# Shaping a minibinder against a bacterial PH domain-containing protein

Our target is a bacterial PH domain-containing protein, and our starting design is a helical minibinder of 78 residues.

Target sequence: MEELPLLHTKNGYYYGTEKRGVWWKRYWRGGWLARGNSEMWANSEGIFFRRYMTKRVMHIPIQDIINITTGSCHAGKWYGAPVIKIEWEKDGVKLVSGFTVSWSKEETNKWITAINNLLTIKS

Starting design: DEEEEAYYDYLDTYNDLKESIKKMKKAAKNGKVSKSEIRELKSKLKSALKVISSKDEFYKNIKKFLAELDELEEKVPN

Predicted starting complex, target first:
Amino acid sequence: MEELPLLHTKNGYYYGTEKRGVWWKRYWRGGWLARGNSEMWANSEGIFFRRYMTKRVMHIPIQDIINITTGSCHAGKWYGAPVIKIEWEKDGVKLVSGFTVSWSKEETNKWITAINNLLTIKS
Amino acid sequence: DEEEEAYYDYLDTYNDLKESIKKMKKAAKNGKVSKSEIRELKSKLKSALKVISSKDEFYKNIKKFLAELDELEEKVPN
Repeated sequence: MEELPLLHTKNGYYYGTEKRGVWWKRYWRGGWLARGNSEMWANSEGIFFRRYMTKRVMHIPIQDIINITTGSCHAGKWYGAPVIKIEWEKDGVKLVSGFTVSWSKEETNKWITAINNLLTIKS
Repeated sequence: DEEEEAYYDYLDTYNDLKESIKKMKKAAKNGKVSKSEIRELKSKLKSALKVISSKDEFYKNIKKFLAELDELEEKVPN
């Protein structure tokens, strides 16, 4: 049994969620439309974030994640930070959610590696 | 109903793209944007042109942004 590290940052940013293949359209249901500075963490249950000034914890369940990639922009926004992109499915809709967890590429890669390890366990 | 939601999505996305390109131009003056980052955004814009009607105002706006990014890419060192 592999114990996965708790990844956590108070300096994250949620870019929003695109409909897959239609990056200029944003998913708006269930509170996914609003962007912002966020507390973010990941564990064996998936990826979590909470936008500051809000109470709701948003969750991407690990079993719903299809793929993880990186880029420099998401949903039309560019800030110069690395962007983690999570391709996942919710209620039959294929989505891509974007996050910055750190301006450091090294720290960003640490998150990508950890999430990929979580994905291999769910298979 | 889908048409109306797509319209609102375009407006938000237009403003985001405009601000993002402005930030890229400022960052380029300090060497803080790469050709790779510019090319990534261009690729996303080109993918939208394959799907969106050429009669849409958003299509025209994307073409305009692509021209701005082409110019910016030439100014950014390798």

Every complex here is a computer model, and every binding outcome is a prediction rather than a measurement.

The binder lays its first two helices against target loops rich in tryptophan. The target's W23 and W24 meet both helices, while its W78 sits among the binder's S20, K23, M24, A27, V33 and E37. Binder carboxylates pair with nearby lysines and an arginine. Each trial makes one swap in the current lead, the best design so far.

## 1. E40M

E40, on the binder's second helix, lies against the target's G71, S72 and C73, hydrogen-bonds to S72 and forms a salt bridge with K85. Is E40M likely to strengthen binding?

No, it probably weakens it greatly. Methionine only grazes G71 and S72. With no carboxylate, it gives up the hydrogen bonds and the salt bridge, which likely explains the drop.

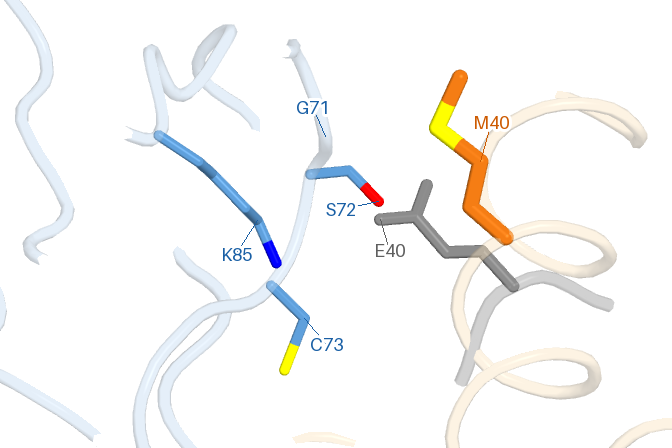
E40M beside the target's G71, S72, C73 and K85, with the old side chain gray, the new one orange and target residues blue. Here and below, any dashes link polar atoms that lie close in one sampled model; the discussion ignores those that don't recur across predictions.

## 2. E37Y

E37, on the same helix, touches the target's S72 and W78 and hydrogen-bonds to the latter. Up, down or flat: where does E37Y send predicted binding?

Down, sharply. The variant cannot be placed reliably, so we have no new contacts to read. A bulky ring may be a poor substitute for the carboxylate beside W78.

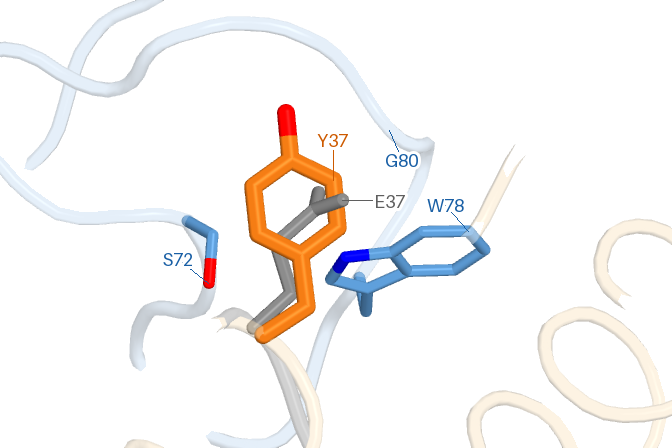
E37Y with the target's S72, W78 and G80.

## 3. E5L

E5, in the binder's N-terminal loop, just brushes the target's W28. Does E5L gain or lose affinity against the current lead?

Neither; predicted affinity is conserved. Leucine does settle against W28, but an added contact on a presumably mobile tail seems to count for little.

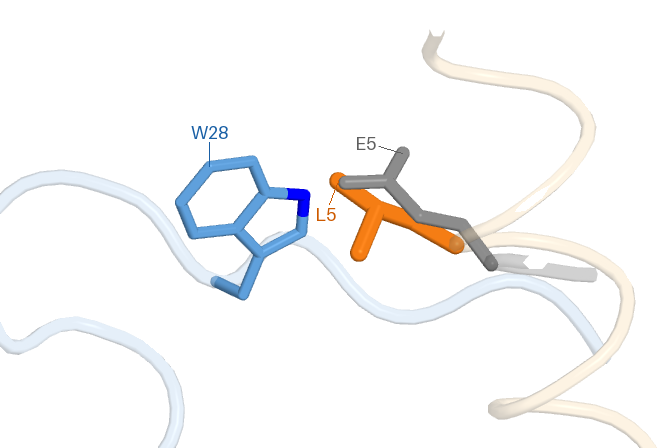
E5L with the target's W28.

## 4. S47K

S47, on the second helix, hydrogen-bonds to the target's W23. If we swap in S47K, does the binder hold on any differently?

Yes, it is predicted to lose hold. Lysine finds no lasting partner, and the binder's E40 and L41 slip off the target's C73, although its tail picks up W28 and R29. Losing the small hydroxyl beside W23 is a plausible cause.

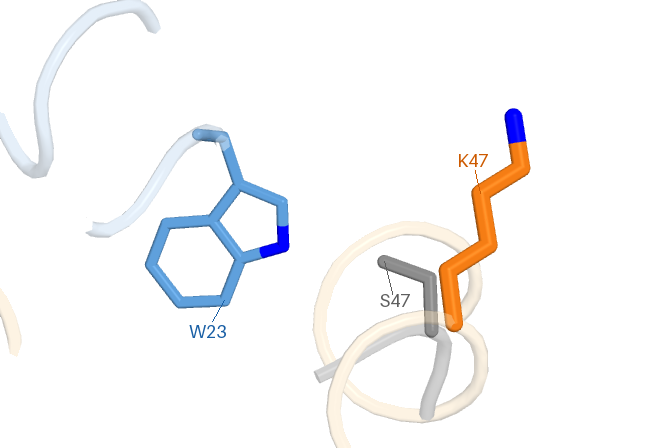
S47K with the target's W23.

## 5. L17M

L17, on the first helix, rests against the target's W23. Should L17M bind worse than the current lead?

Yes, it is expected to. Methionine still meets W23 and adds a backbone hydrogen bond to the target's G76, while binder contacts with Y79 and C73 thin out. Leucine's compact, branched shape may simply fit better.

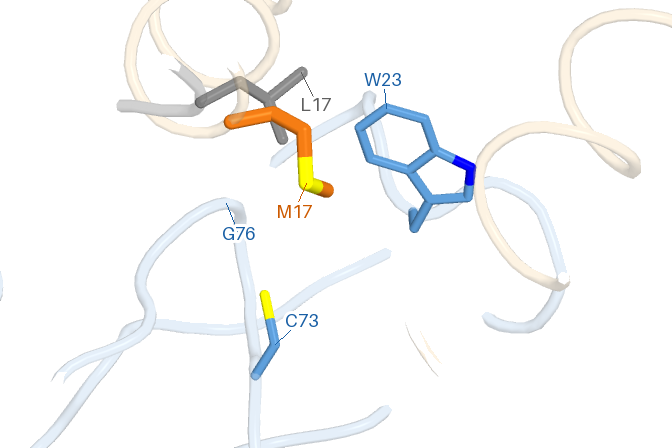
L17M with the target's W23, C73 and G76.

## 6. E40K

Return to the binder's E40, partner of the target's S72 and K85. Is E40K likely to strengthen binding?

No, it probably weakens it severely, and no trustworthy pose emerges. Like methionine, lysine lacks the carboxylate, and it would also bring a positive charge toward K85.

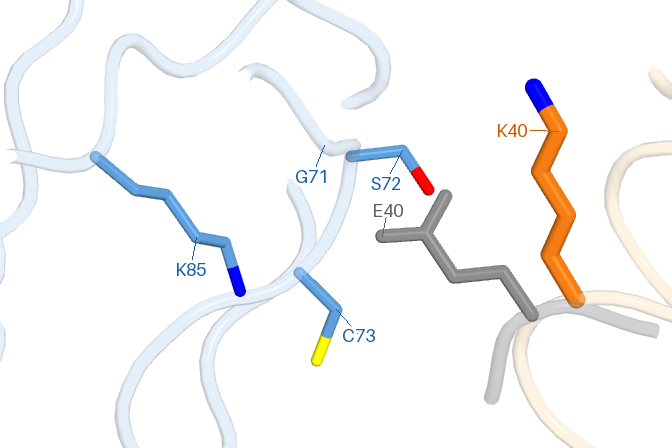
E40K with the target's G71, S72, C73 and K85.

## 7. M24Q

The binder's M24, on the first helix, lies against the target's W78. With M24Q, does predicted binding go up, down or stay flat?

Down, a long way. The variant's placement is too uncertain to give contacts. Glutamine is similar in size but polar, which suggests that W78 needs a hydrophobic neighbour here.

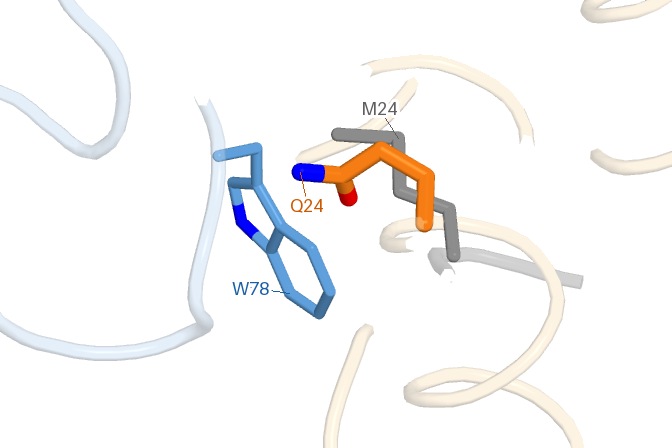
M24Q laid onto the earlier design's pose, with the target's W78.

## 8. E37K

The binder's E37 touches the target's S72 and hydrogen-bonds to W78. Does E37K gain or lose affinity?

It loses a great deal of predicted affinity, and again the pose is unreliable. Lysine cannot accept a hydrogen bond from a tryptophan ring. Together with the tyrosine result, this suggests that glutamate's shape and charge suit the spot.

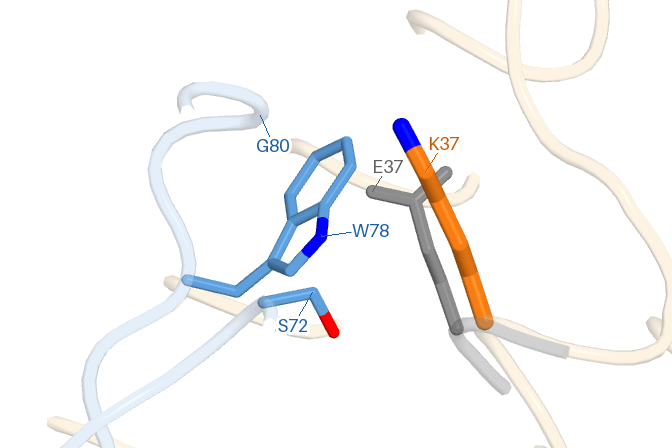
E37K with the target's S72, W78 and G80.

## 9. L17F

Consider the binder's L17 again, against the target's W23. If we swap in L17F, does the hold change?

Yes, the modelled hold weakens. Phenylalanine reaches both W23 and G76, yet the binder's K23 leaves Y79 and its E40 leaves C73, just as with methionine. Being hydrophobic is apparently not enough; shape seems to matter too.

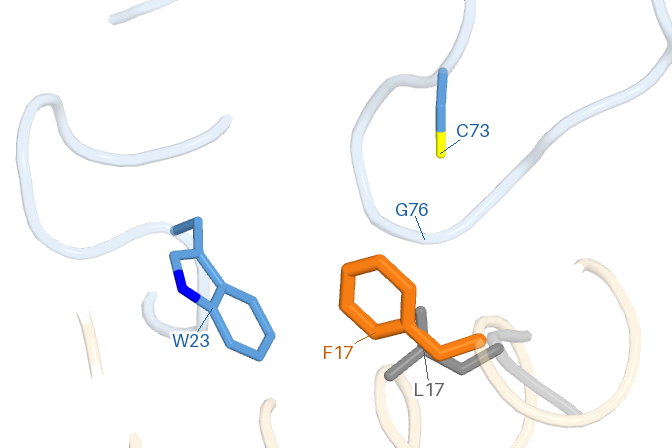
L17F with the target's W23, C73 and G76.

## 10. D16N

D16, on the first helix, forms salt bridges with the target's R35 and K77 and rests against G76 and K77. Should D16N bind worse than the current lead?

No, the prediction is about the same. Asparagine stays against G76 and K77 without the salt bridges, so the charge appears dispensable. The contacts with Y79 and C73 thin out here too, which warns us against blaming them for the results at position 17.

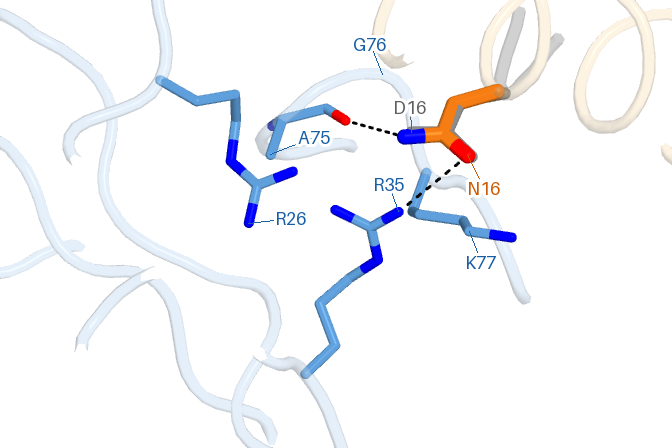
D16N with the target's R26, R35, A75, G76 and K77.

## 11. E40R

The binder's E40 hydrogen-bonds to the target's S72 and pairs with K85. Is E40R likely to strengthen binding?

No, it probably weakens it greatly. Arginine keeps a hydrogen bond to S72, but the salt bridge goes, and the binder's E37 no longer nestles against S72 and W78. Every replacement so far removes the negative charge facing K85, the likeliest common cause.

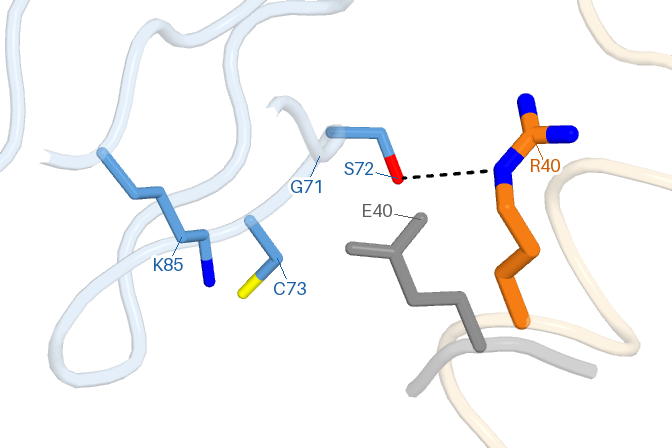
E40R with the target's G71, S72, C73 and K85.

## 12. A6V

A6, in the N-terminal loop, makes only faint contact with the target's K25. Up, down or flat: what does A6V do to predicted binding?

Up. Valine fits against the target's K19, K25 and R26. The binder's E4 gains a backbone hydrogen bond to W28, and its E5 reaches Y27 and V93, though its T13 stops lying against W24. The larger, branched side chain probably helps seat the tail. A6V is carried forward into the current lead.

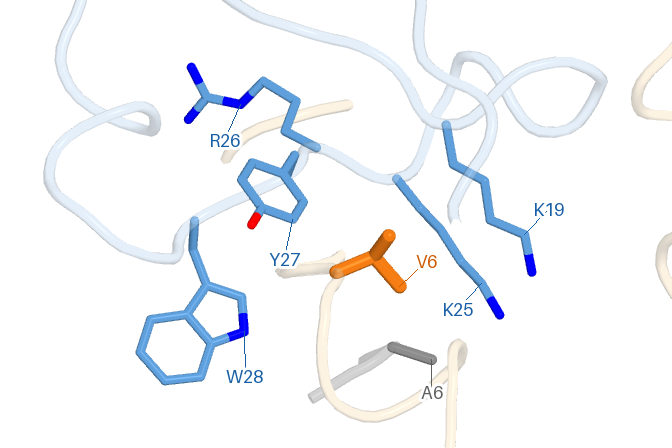
A6V, with the old binder laid onto the new pose, beside the target's K19, K25, R26, Y27 and W28.

## 13. L41A

L41, on the second helix, sits against the target's C73. Does L41A gain or lose affinity?

It loses predicted affinity. Alanine hardly reaches C73, and the binder's E37 sits less closely against W78. The short side chain probably leaves a gap that leucine filled.

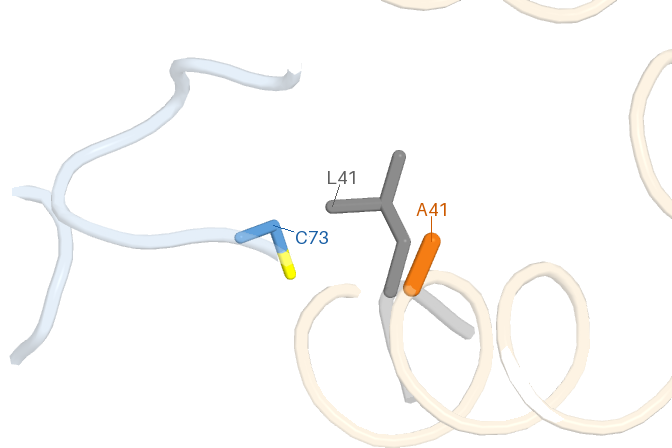
L41A with the target's C73.

## 14. Y8F

In the current lead, the tail's Y8 lies against the target's W24 and K25. If we swap in Y8F, does the binder hold on any differently?

Yes, it is predicted to hold better. Phenylalanine keeps W24 and drops K25, while the binder's E5 comes near the target's like-charged D91. These contacts do not explain the gain, though a less polar ring may suit W24. Y8F joins A6V in the current lead.

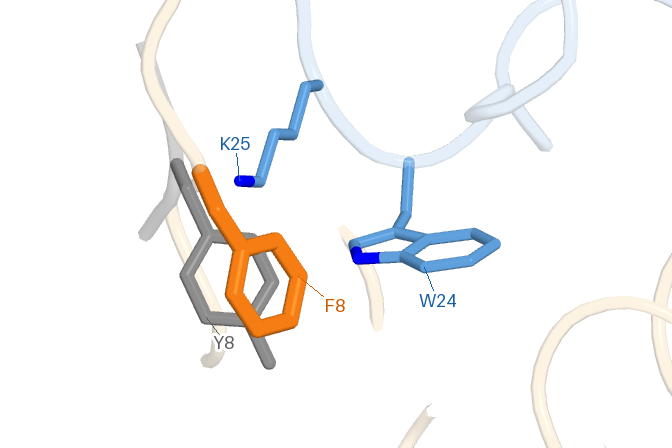
Y8F with the target's W24 and K25.

## 15. L41K

The binder's L41 still covers the target's C73. Should L41K bind worse than the current lead?

Yes, far worse in the prediction. Lysine only skims C73, G76, K77 and W78. The binder's D12 loses its salt bridge to R26, and its S20 loses a hydrogen bond to G76. Like alanine, lysine makes a poor cover for C73, and its charge near K77 may add to the cost.

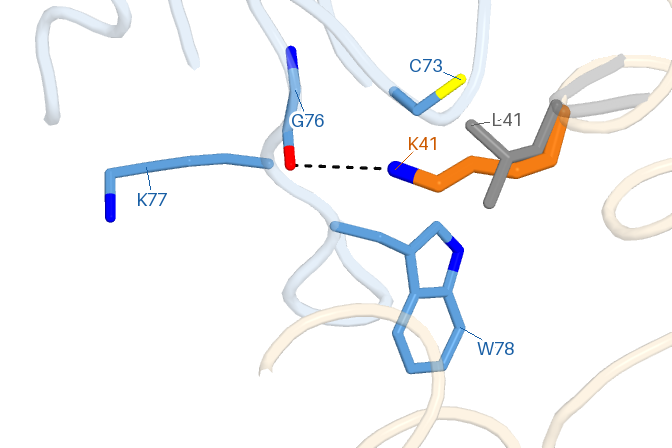
L41K with the target's C73, G76, K77 and W78.

## 16. V51A

V51, late in the second helix, touches the target's W24. Is V51A likely to strengthen binding?

No, it is probably neutral. Alanine still reaches W24, so valine's extra bulk seems unnecessary. The current lead keeps its valine.

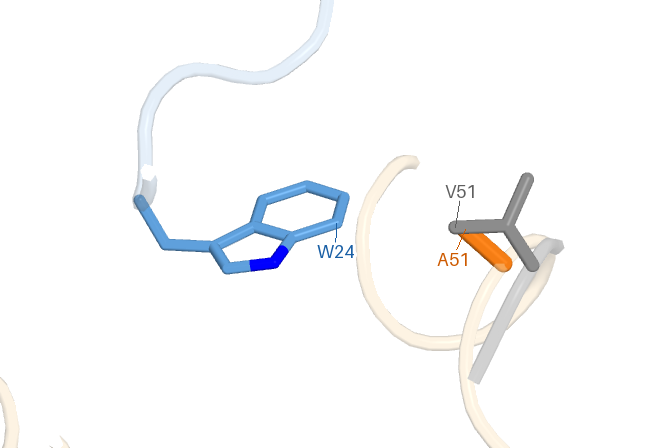
V51A with the target's W24.

## 17. D16E

The binder's D16 rests against the target's G76 and K77 and pairs with R35 and K77. Does D16E move predicted binding up, down or neither?

Down. Glutamate keeps the salt bridge to K77 but merely touches R35, and the binder's E5 loses its contact with R29 and its backbone hydrogen bond to W28. Since asparagine was tolerated in an earlier lead, length probably matters more here than charge.

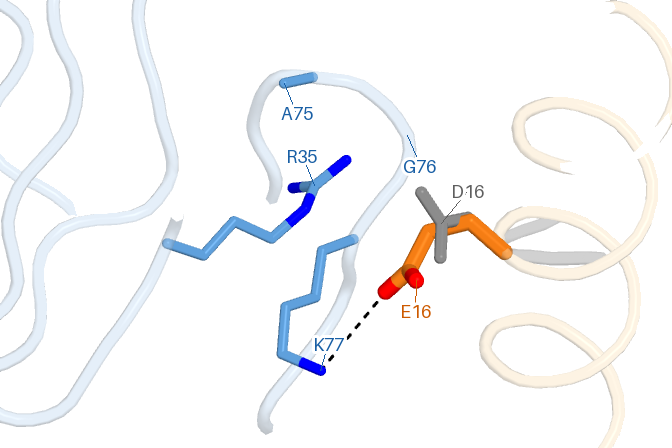
D16E with the target's R35, A75, G76 and K77.

## 18. D12I

D12, on the first helix, forms salt bridges with the target's R26 and R35. Does D12I gain or lose affinity?

It loses predicted affinity. Isoleucine only brushes R26, and the binder's E4 and E5 lose their hydrogen bonds to W28, despite new contacts with W24 and W28 elsewhere. The aspartate may both offset the arginines' charge and help position the tail.

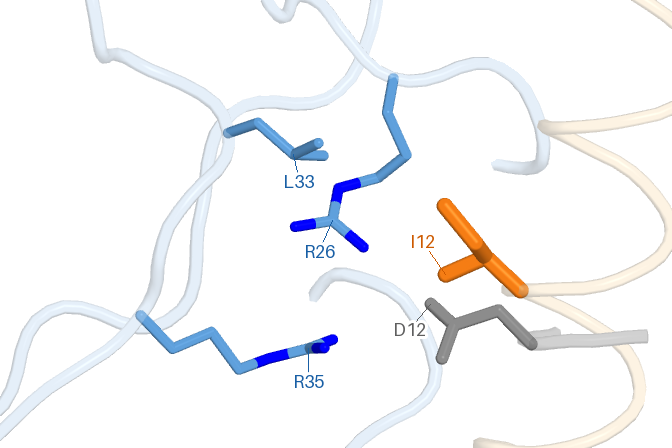
D12I with the target's R26, L33 and R35.

## What this target wants

The best design carries A6V and Y8F. It is predicted to bind far better than the start, with a confidently modelled interface.

Final design: DEEEEVYFDYLDTYNDLKESIKKMKKAAKNGKVSKSEIRELKSKLKSALKVISSKDEFYKNIKKFLAELDELEEKVPN

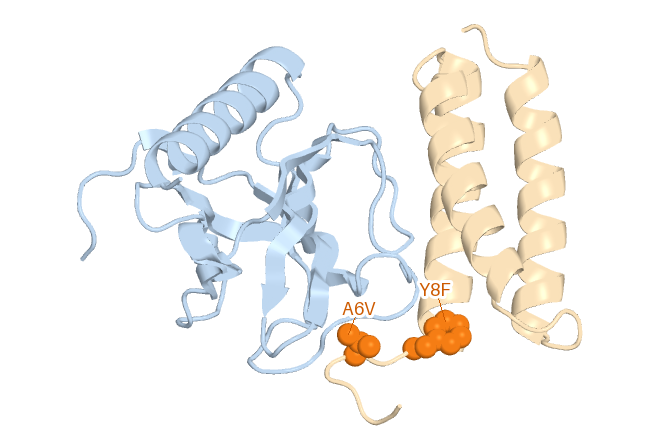
The whole final complex, with the target pale blue, the binder pale orange and side chains that differ from the start as orange spheres.

The predictions favor hydrophobic side chains of the right shape: on the binder, methionine at 24 against the target's W78, leucine at 17 against W23, and leucine at 41 against C73. In the tail, which runs along the target's K25 to R29 and makes backbone hydrogen bonds there, they favor valine at 6 and phenylalanine at 8.

They also favor particular polar partners: the binder's E40 for the target's S72 and K85, E37 for W78, D12 for R26 and R35, and S47 for W23. Binder position 16 appears to want a short side chain, either aspartate or asparagine, while 5 tolerates leucine and 51 tolerates alanine.

The swaps to avoid, by these predictions, are those that replace E37 or E40, put polar side chains at 24 or 41, shrink 41, lengthen 16, or exchange L17 for methionine or phenylalanine. Added positive charge fared poorly wherever it was tried, as we might expect on a target surface already rich in lysine and arginine.